Sequence variants of a minibinder against a bacterial PIN domain protein

The target is a bacterial PIN domain-containing protein. Its binding site is largely helical, with adjoining loops and strands, and combines hydrophobic patches with charged side chains and exposed backbone. All structures and binding outcomes described here come from computational prediction and have not been measured.

Target sequence: MRVLLDTNILLWALIAPERLAPDIRAVLENPATEVLFSAASLWEIAIKAGLGRADFAVKPAEILAAALDSGFVELPVHAAAALRVMTLPPHHRDPFDRLLIAQAMSEPAVLYTADTQLGVYSELVRMV

Starting sequence of the 63-residue binder: QFGNGREGTPEQRAERRRAYFRRLGENPSASVFWRPLRRAGVELTAESFRREKAEFFRRIMGR

Predicted structure:
Amino acid sequence: MRVLLDTNILLWALIAPERLAPDIRAVLENPATEVLFSAASLWEIAIKAGLGRADFAVKPAEILAAALDSGFVELPVHAAAALRVMTLPPHHRDPFDRLLIAQAMSEPAVLYTADTQLGVYSELVRMV
Amino acid sequence: QFGNGREGTPEQRAERRRAYFRRLGENPSASVFWRPLRRAGVELTAESFRREKAEFFRRIMGR
Repeated sequence: MRVLLDTNILLWALIAPERLAPDIRAVLENPATEVLFSAASLWEIAIKAGLGRADFAVKPAEILAAALDSGFVELPVHAAAALRVMTLPPHHRDPFDRLLIAQAMSEPAVLYTADTQLGVYSELVRMV
Repeated sequence: QFGNGREGTPEQRAERRRAYFRRLGENPSASVFWRPLRRAGVELTAESFRREKAEFFRRIMGR
């Protein structure tokens, strides 16, 4: 089974795994599960971290290194997935969420998210 | 450096995930926040570490 983590779930896994429900954590620890994160999530983190703030010490590159060293697999953004965004109904506007959904549909992978609004897009979206 | 995280067998990758989760539960200094905060001169106590983590999530996640 392939699981794509949205940005929130990726950060929970890397920084606050105590926030993961026990059954979700068990899935992420299972060798039958390939756990993916998107390059788009790193871009979202960089934008929201307010680049260059001295008091915001954690850099996106350090998050990336932690993910790659900890058994998570990077999912690059391929053009076909990016174009699939055009096919999504306009239920919401967040371009990062829309791209993650399109990537999940293109792999396919199950998208893990805490955002209840995303479930309308596909059966591949799992609320966690 | 060189990978996209695919190094090793599925079992080895899963063991790295389990080991990472265990290390964070046992030792907050394994966190990606610890070294950057020390480099920035933040006083590192259990409470200041919790506060900085909460601020990070609030900024990134709006919570």

The binder's first helix lies along target P17, L28 to P31 and S70 to F72. Its second helix meets target I15 and V58, and its third covers target L11, W12, I15 and F56. Each candidate is made from, and compared with, the parent sequence, meaning the best design up to that point.

The R16E candidate is predicted to bind on a par with the parent sequence, which is retained. In the first helix, R16 rests against target S70 and G71. Glutamate stays against S70 and hydrogen bonds to the G71 backbone, while binder R13 also reaches G71. Farther away, binder V32 loses contact with target I15, and binder R39 loses its salt bridge to target E62. Position 16 appears to accept either charge.

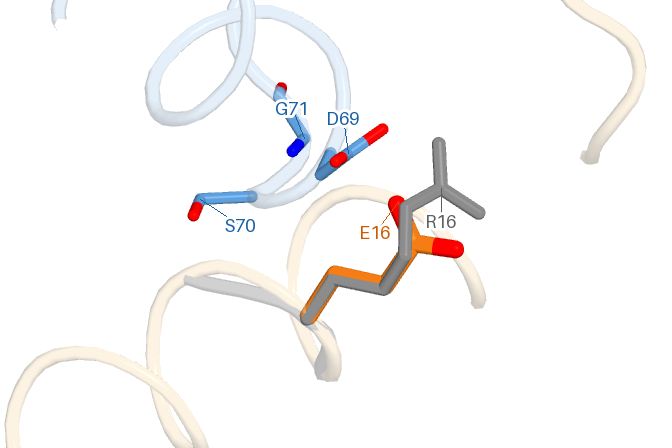
R16E beside target D69, S70 and G71, with the old side chain in gray, the new one in orange and target residues in blue. Dashes in these pictures mark polar contacts in a single prediction; a bond that most other predictions lack is treated as absent in the text.

The F56D candidate underperforms the parent sequence in predicted binding and is set aside. Binder F56, in the third helix, sits against target L11, I15 and F56, whereas the aspartate variant cannot be placed reliably on the target. A likely reason is that a small charged group covers this hydrophobic patch poorly and is costly to remove from water.

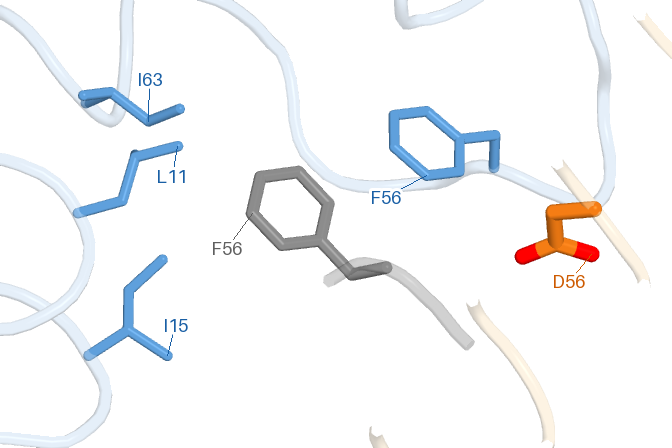
Binder F56D, laid onto the parent's pose, with target L11, I15, F56 and I63.

After E11L and R59H together, predicted binding is essentially unchanged, and neither is kept. Position 11, in the first helix, touches target P31 as either residue. In the third helix, R59 contacts target F56 but lies near the like charge of target R53. Histidine keeps the F56 contact, touches target G52 and hydrogen bonds to the target K48 backbone. Binder R18 meanwhile loses its hydrogen bond to target E29, so gains and losses may cancel.

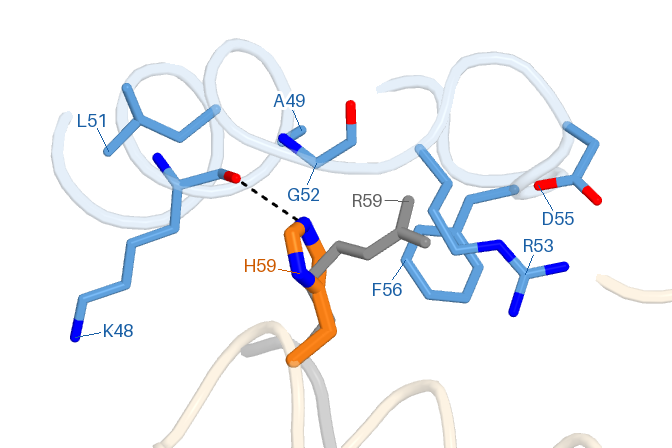
R59H with target K48, G52, R53 and F56.

For R18H, the predicted result is parity with the parent sequence, which stays in place. In the first helix, R18 lies against target E29 and hydrogen bonds to its backbone. Histidine also touches and hydrogen bonds to E29, which may explain why the exchange matters little.

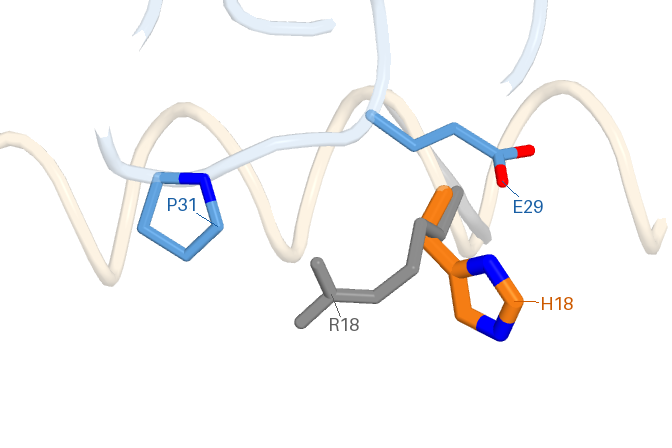
R18H with target E29 and P31.

The candidate combining E11D and R13E is predicted to bind less well than the parent sequence and is dropped. In the parent's first helix, E11 contacts target P31, and R13 only grazes target S70, G71 and V73. The variant has no dependable bound model, and these modest original contacts do not explain the loss or assign it to either change.

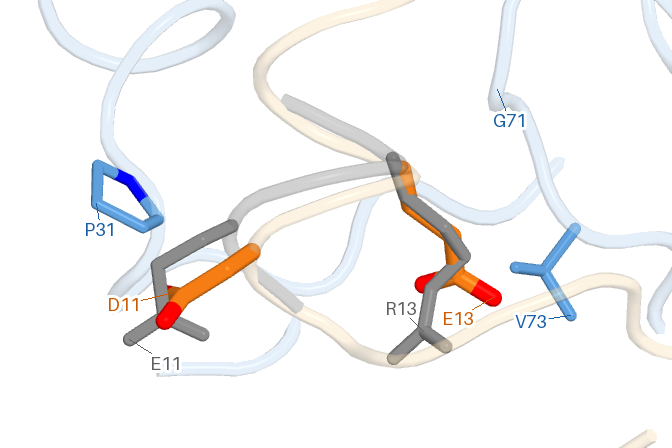
E11D and R13E with target P31, G71 and V73.

With R17F, predicted binding is reduced, and arginine is retained. From the first helix, R17 hydrogen bonds to the backbone of target L28, N30, T33 and G71 while lying against L28, V35, G71 and F72. The variant's placement is uncertain. Phenylalanine offers bulk but no side-chain hydrogen bond donors, so it probably leaves these backbone groups unsatisfied.

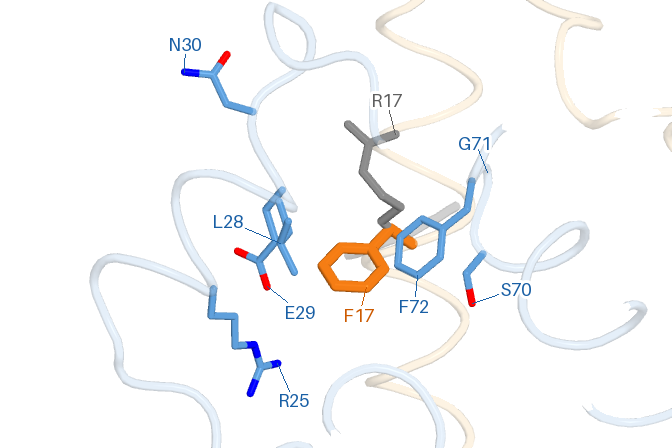
R17F with target L28, N30, G71 and F72.

Pairing A14R with R59E gives a large predicted loss relative to the parent sequence, and both are discarded. The small A14 of the first helix sits against target P31, and binder R59 lies by target F56 and R53. No reliable complex emerges for the variant. Arginine may crowd P31, and any attraction between the new glutamate and R53 fails to rescue the pair, but the two effects cannot be separated.

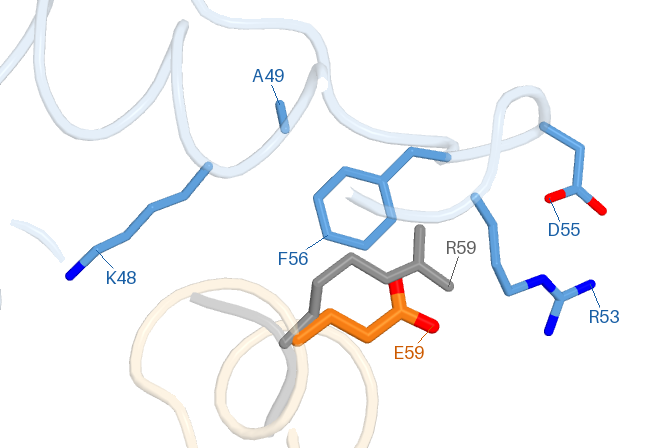
R59E with target K48, R53, D55 and F56.

The R63K candidate parallels the parent sequence in predicted binding and is not adopted. R63, at the binder's C terminus, only brushes target W12, and lysine makes no persistent contact. A change that preserves charge at so peripheral a position plausibly has little to disturb.

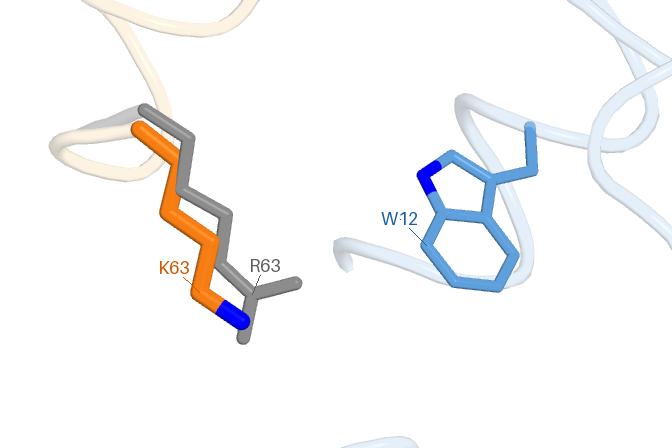
R63K with target W12.

After R17P and K53R, predicted binding is greatly reduced, and the parent sequence stands. K53, in the third helix, touches target I15 and forms a salt bridge with target E18, a role arginine could in principle fill. Proline removes the hydrogen bonding side chain of binder R17 and tends to disrupt helices. It is the likelier cause, although the changes are tested together and the variant has no trustworthy bound arrangement.

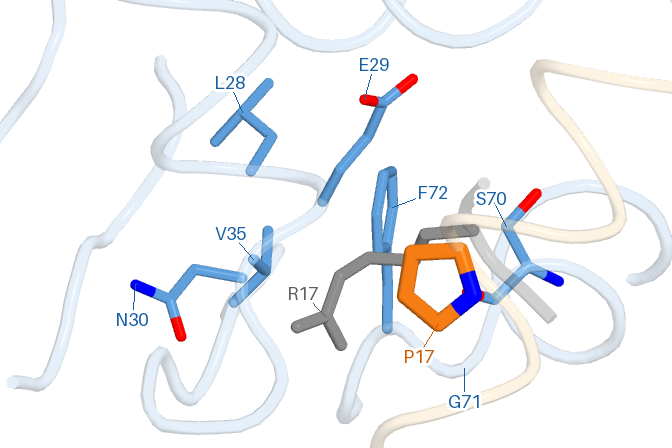
R17P with target L28, N30, V35, G71 and F72.

Combining R16E with R59H yields predicted binding level with the parent sequence, so the pair is not kept. Binder E16 retains the contact with target S70, and binder R13 takes over the one with G71. Binder H59 trades contact with target F56 and proximity to R53 for a hydrogen bond to the K48 backbone. Both positions again appear tolerant of these residues.

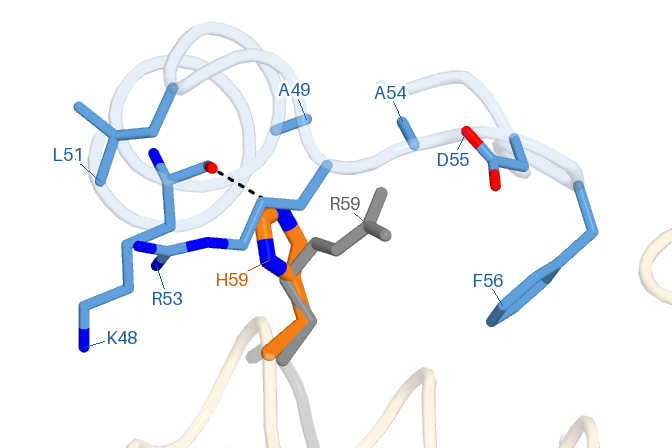
R59H with target K48, R53 and F56.

The F33L candidate outperforms the parent sequence in predicted binding and becomes the new parent. In the second helix, phenylalanine and leucine both contact target I15 and V58, so the contacts alone do not explain the gain. The smaller, branched side chain may fit these aliphatic residues more comfortably than a flat ring does.

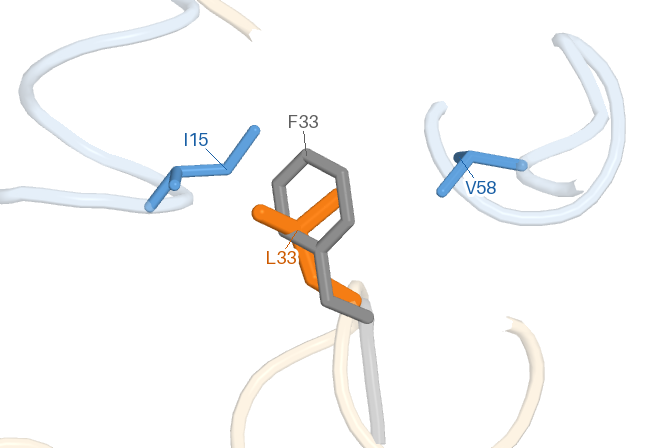
F33L with target I15 and V58.

With A14Y, predicted binding declines, and alanine stays. Tyrosine keeps the contact with target P31, adds one with N30 and hydrogen bonds to the E29 backbone. However, binder R16 loses target S70, and binder R17 loses both its hydrogen bond and its packing with target G71. A bulky residue at position 14 seems to gain local contacts at the expense of more useful ones nearby.

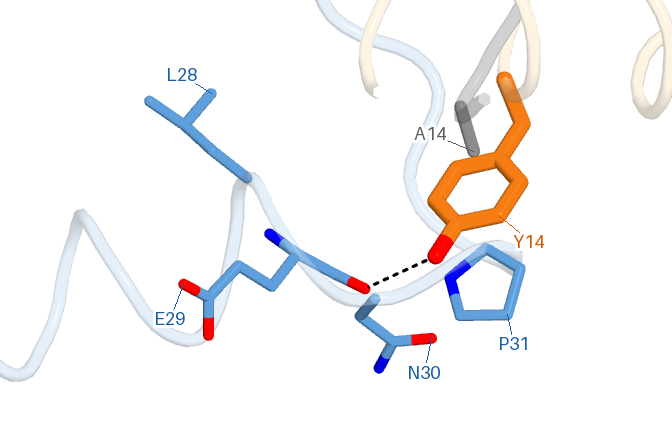
A14Y with target L28, E29, N30 and P31.

For R17V, the predicted result is a large loss against the parent sequence, and the change is rejected. The variant finds no convincing position on the target. Valine is short, nonpolar and less suited to a helix, and it presumably cannot replace arginine's hydrogen bonds to the backbone of target L28, N30, T33 and G71.

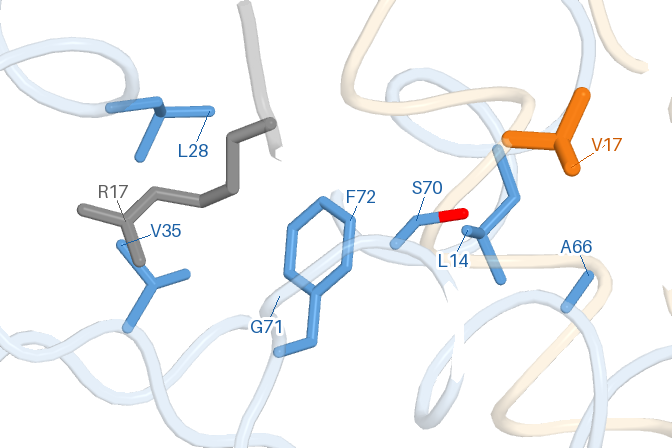
R17V, laid onto the parent's pose, with target L28, V35, S70, G71 and F72.

The candidate carrying F21L and F57R falls far below the parent sequence in predicted binding and is discarded. In the first helix, F21 nestles among target residues including A13, P17, L28 and F72. In the third, F57 covers target L11, W12, I15 and A16. The variant's binding geometry is unresolved. Leucine may underfill the first site and arginine brings charge to the second, so either or both could be responsible.

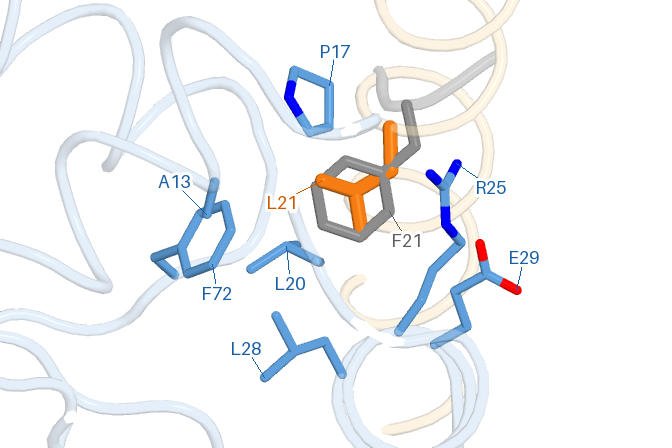
F21L with target A13, P17, L20, L28 and F72.

After F21R and L24V, predicted binding is weaker, and neither is carried forward. Binder R21 forms a salt bridge with target E29, but it approaches the like charge of target R25 and gives up the ring's contacts with A13, L28 and F72. Binder V24 touches target P17, as leucine does. Lost hydrophobic packing at position 21 is a plausible cause, though the valine may contribute.

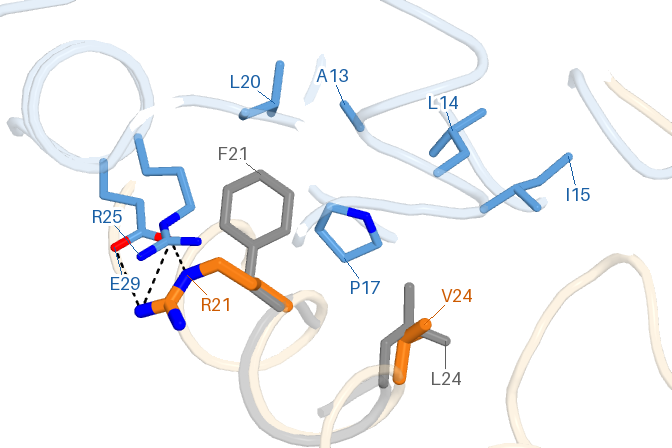
F21R and L24V with target A13, P17, R25 and E29.

L24Y produces a predicted loss relative to the parent sequence, so leucine remains. L24, in the first helix, contacts target P17. Tyrosine extends this to target I15 and E18, hydrogen bonding to E18 and the I15 backbone, while binder F21 exchanges target F72 for L20. The added contacts do not account for a loss, but the larger ring may unsettle the neighbouring F21.

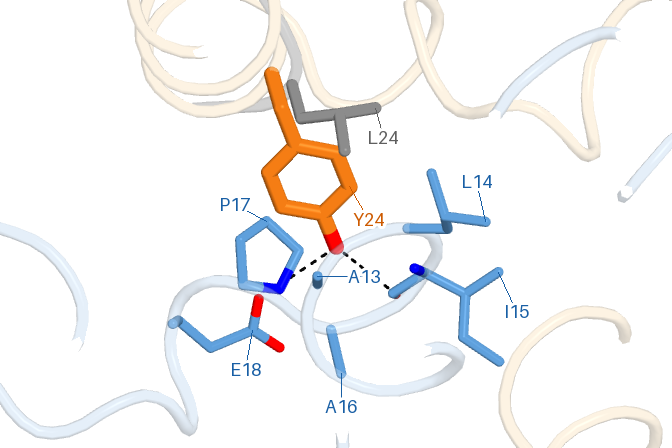
L24Y with target I15, P17 and E18.

The candidate with G25E and S31N surpasses the parent sequence in predicted binding, and both changes are carried forward. Neither original residue has a lasting target contact. Binder E25, in the first helix, now forms a salt bridge with target R25, and binder N31, in the following loop, hydrogen bonds to the target I15 backbone. Together they appear to outweigh the loss of contacts from binder R39 to target E62 and from binder I60 to target F56, although neither can be credited alone.

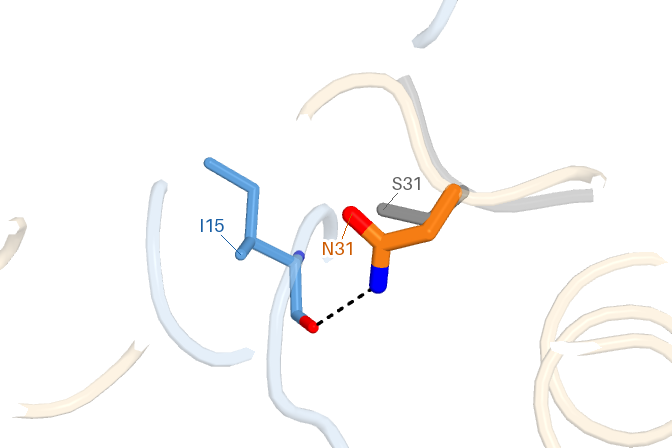
S31N with target I15.

With R16V and R17Y, predicted binding drops sharply, and the parent sequence is retained. The original arginines engage the target around S70 and G71, and the variant cannot be positioned with confidence. Tyrosine probably cannot reproduce the backbone hydrogen bonds made by binder R17, in line with the other replacements there, but an effect of R16V is not excluded.

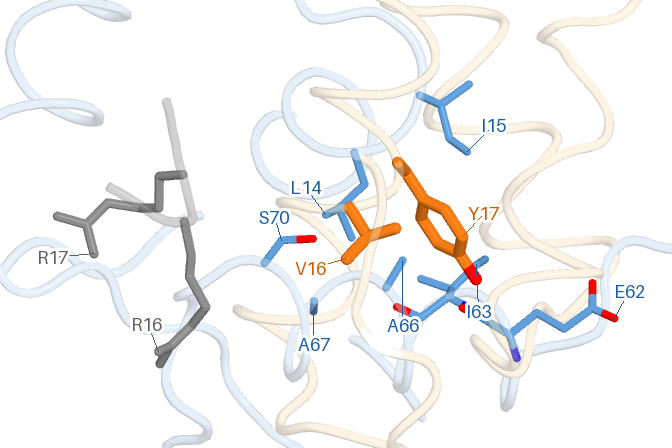
R16V and R17Y, laid onto the parent's pose, with target L14, I63, A66 and S70.

For P36A, the predicted result is a gain over the parent sequence, and the change is kept. In the parent's second helix, P36 contacts target F56, whereas alanine contacts target V58. Binder R39 regains its salt bridge with target E62, binder K53 reaches target A16, and the backbone of binder I60 hydrogen bonds to target K48, although binder R59 loses target F56. Restoring a backbone amide hydrogen may allow a more regular helix that seats these residues better.

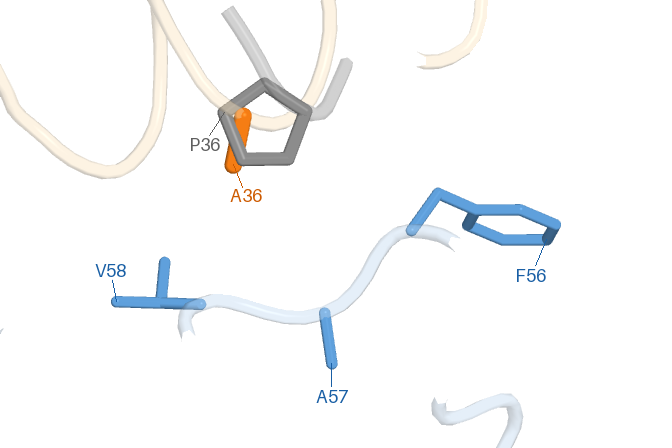
P36A with target F56, A57 and V58.

The best design overall carries G25E, S31N, F33L and P36A. It is predicted to bind far better than the starting sequence, and its interface is modelled with confidence.

Final sequence: QFGNGREGTPEQRAERRRAYFRRLEENPSANVLWRALRRAGVELTAESFRREKAEFFRRIMGR

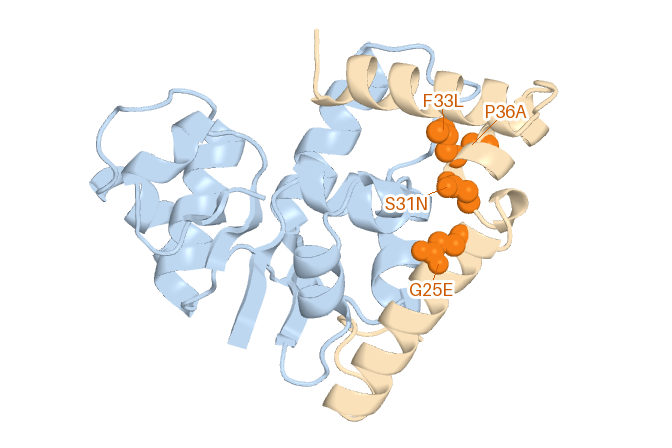
The final complex, with the target in pale blue, the binder in pale orange and the side chains that differ from the start as orange spheres.

Against this target, the predictions favor an arginine at binder position 17 that hydrogen bonds to the backbone of target L28, N30, T33 and G71. They also favor large hydrophobic side chains, with binder F21 among target A13, P17, L28 and F72, and binder F56 and F57 over target L11 and I15, although the evidence for positions 21 and 57 comes from paired changes. In the second helix, leucine at 33 and alanine at 36 are preferred against target V58. Glutamate at 25 and asparagine at 31 are favored as a pair, reaching target R25 and the I15 backbone.

Binder positions 11, 16, 18, 59 and 63 accept some changes without predicted benefit. The predictions argue against replacing R17, placing charge on the hydrophobic patches, putting bulky residues at 14 or 24, and keeping proline at 36. Extra contacts at one position are not enough in these models, and are best judged together with what the rest of the interface gains or loses.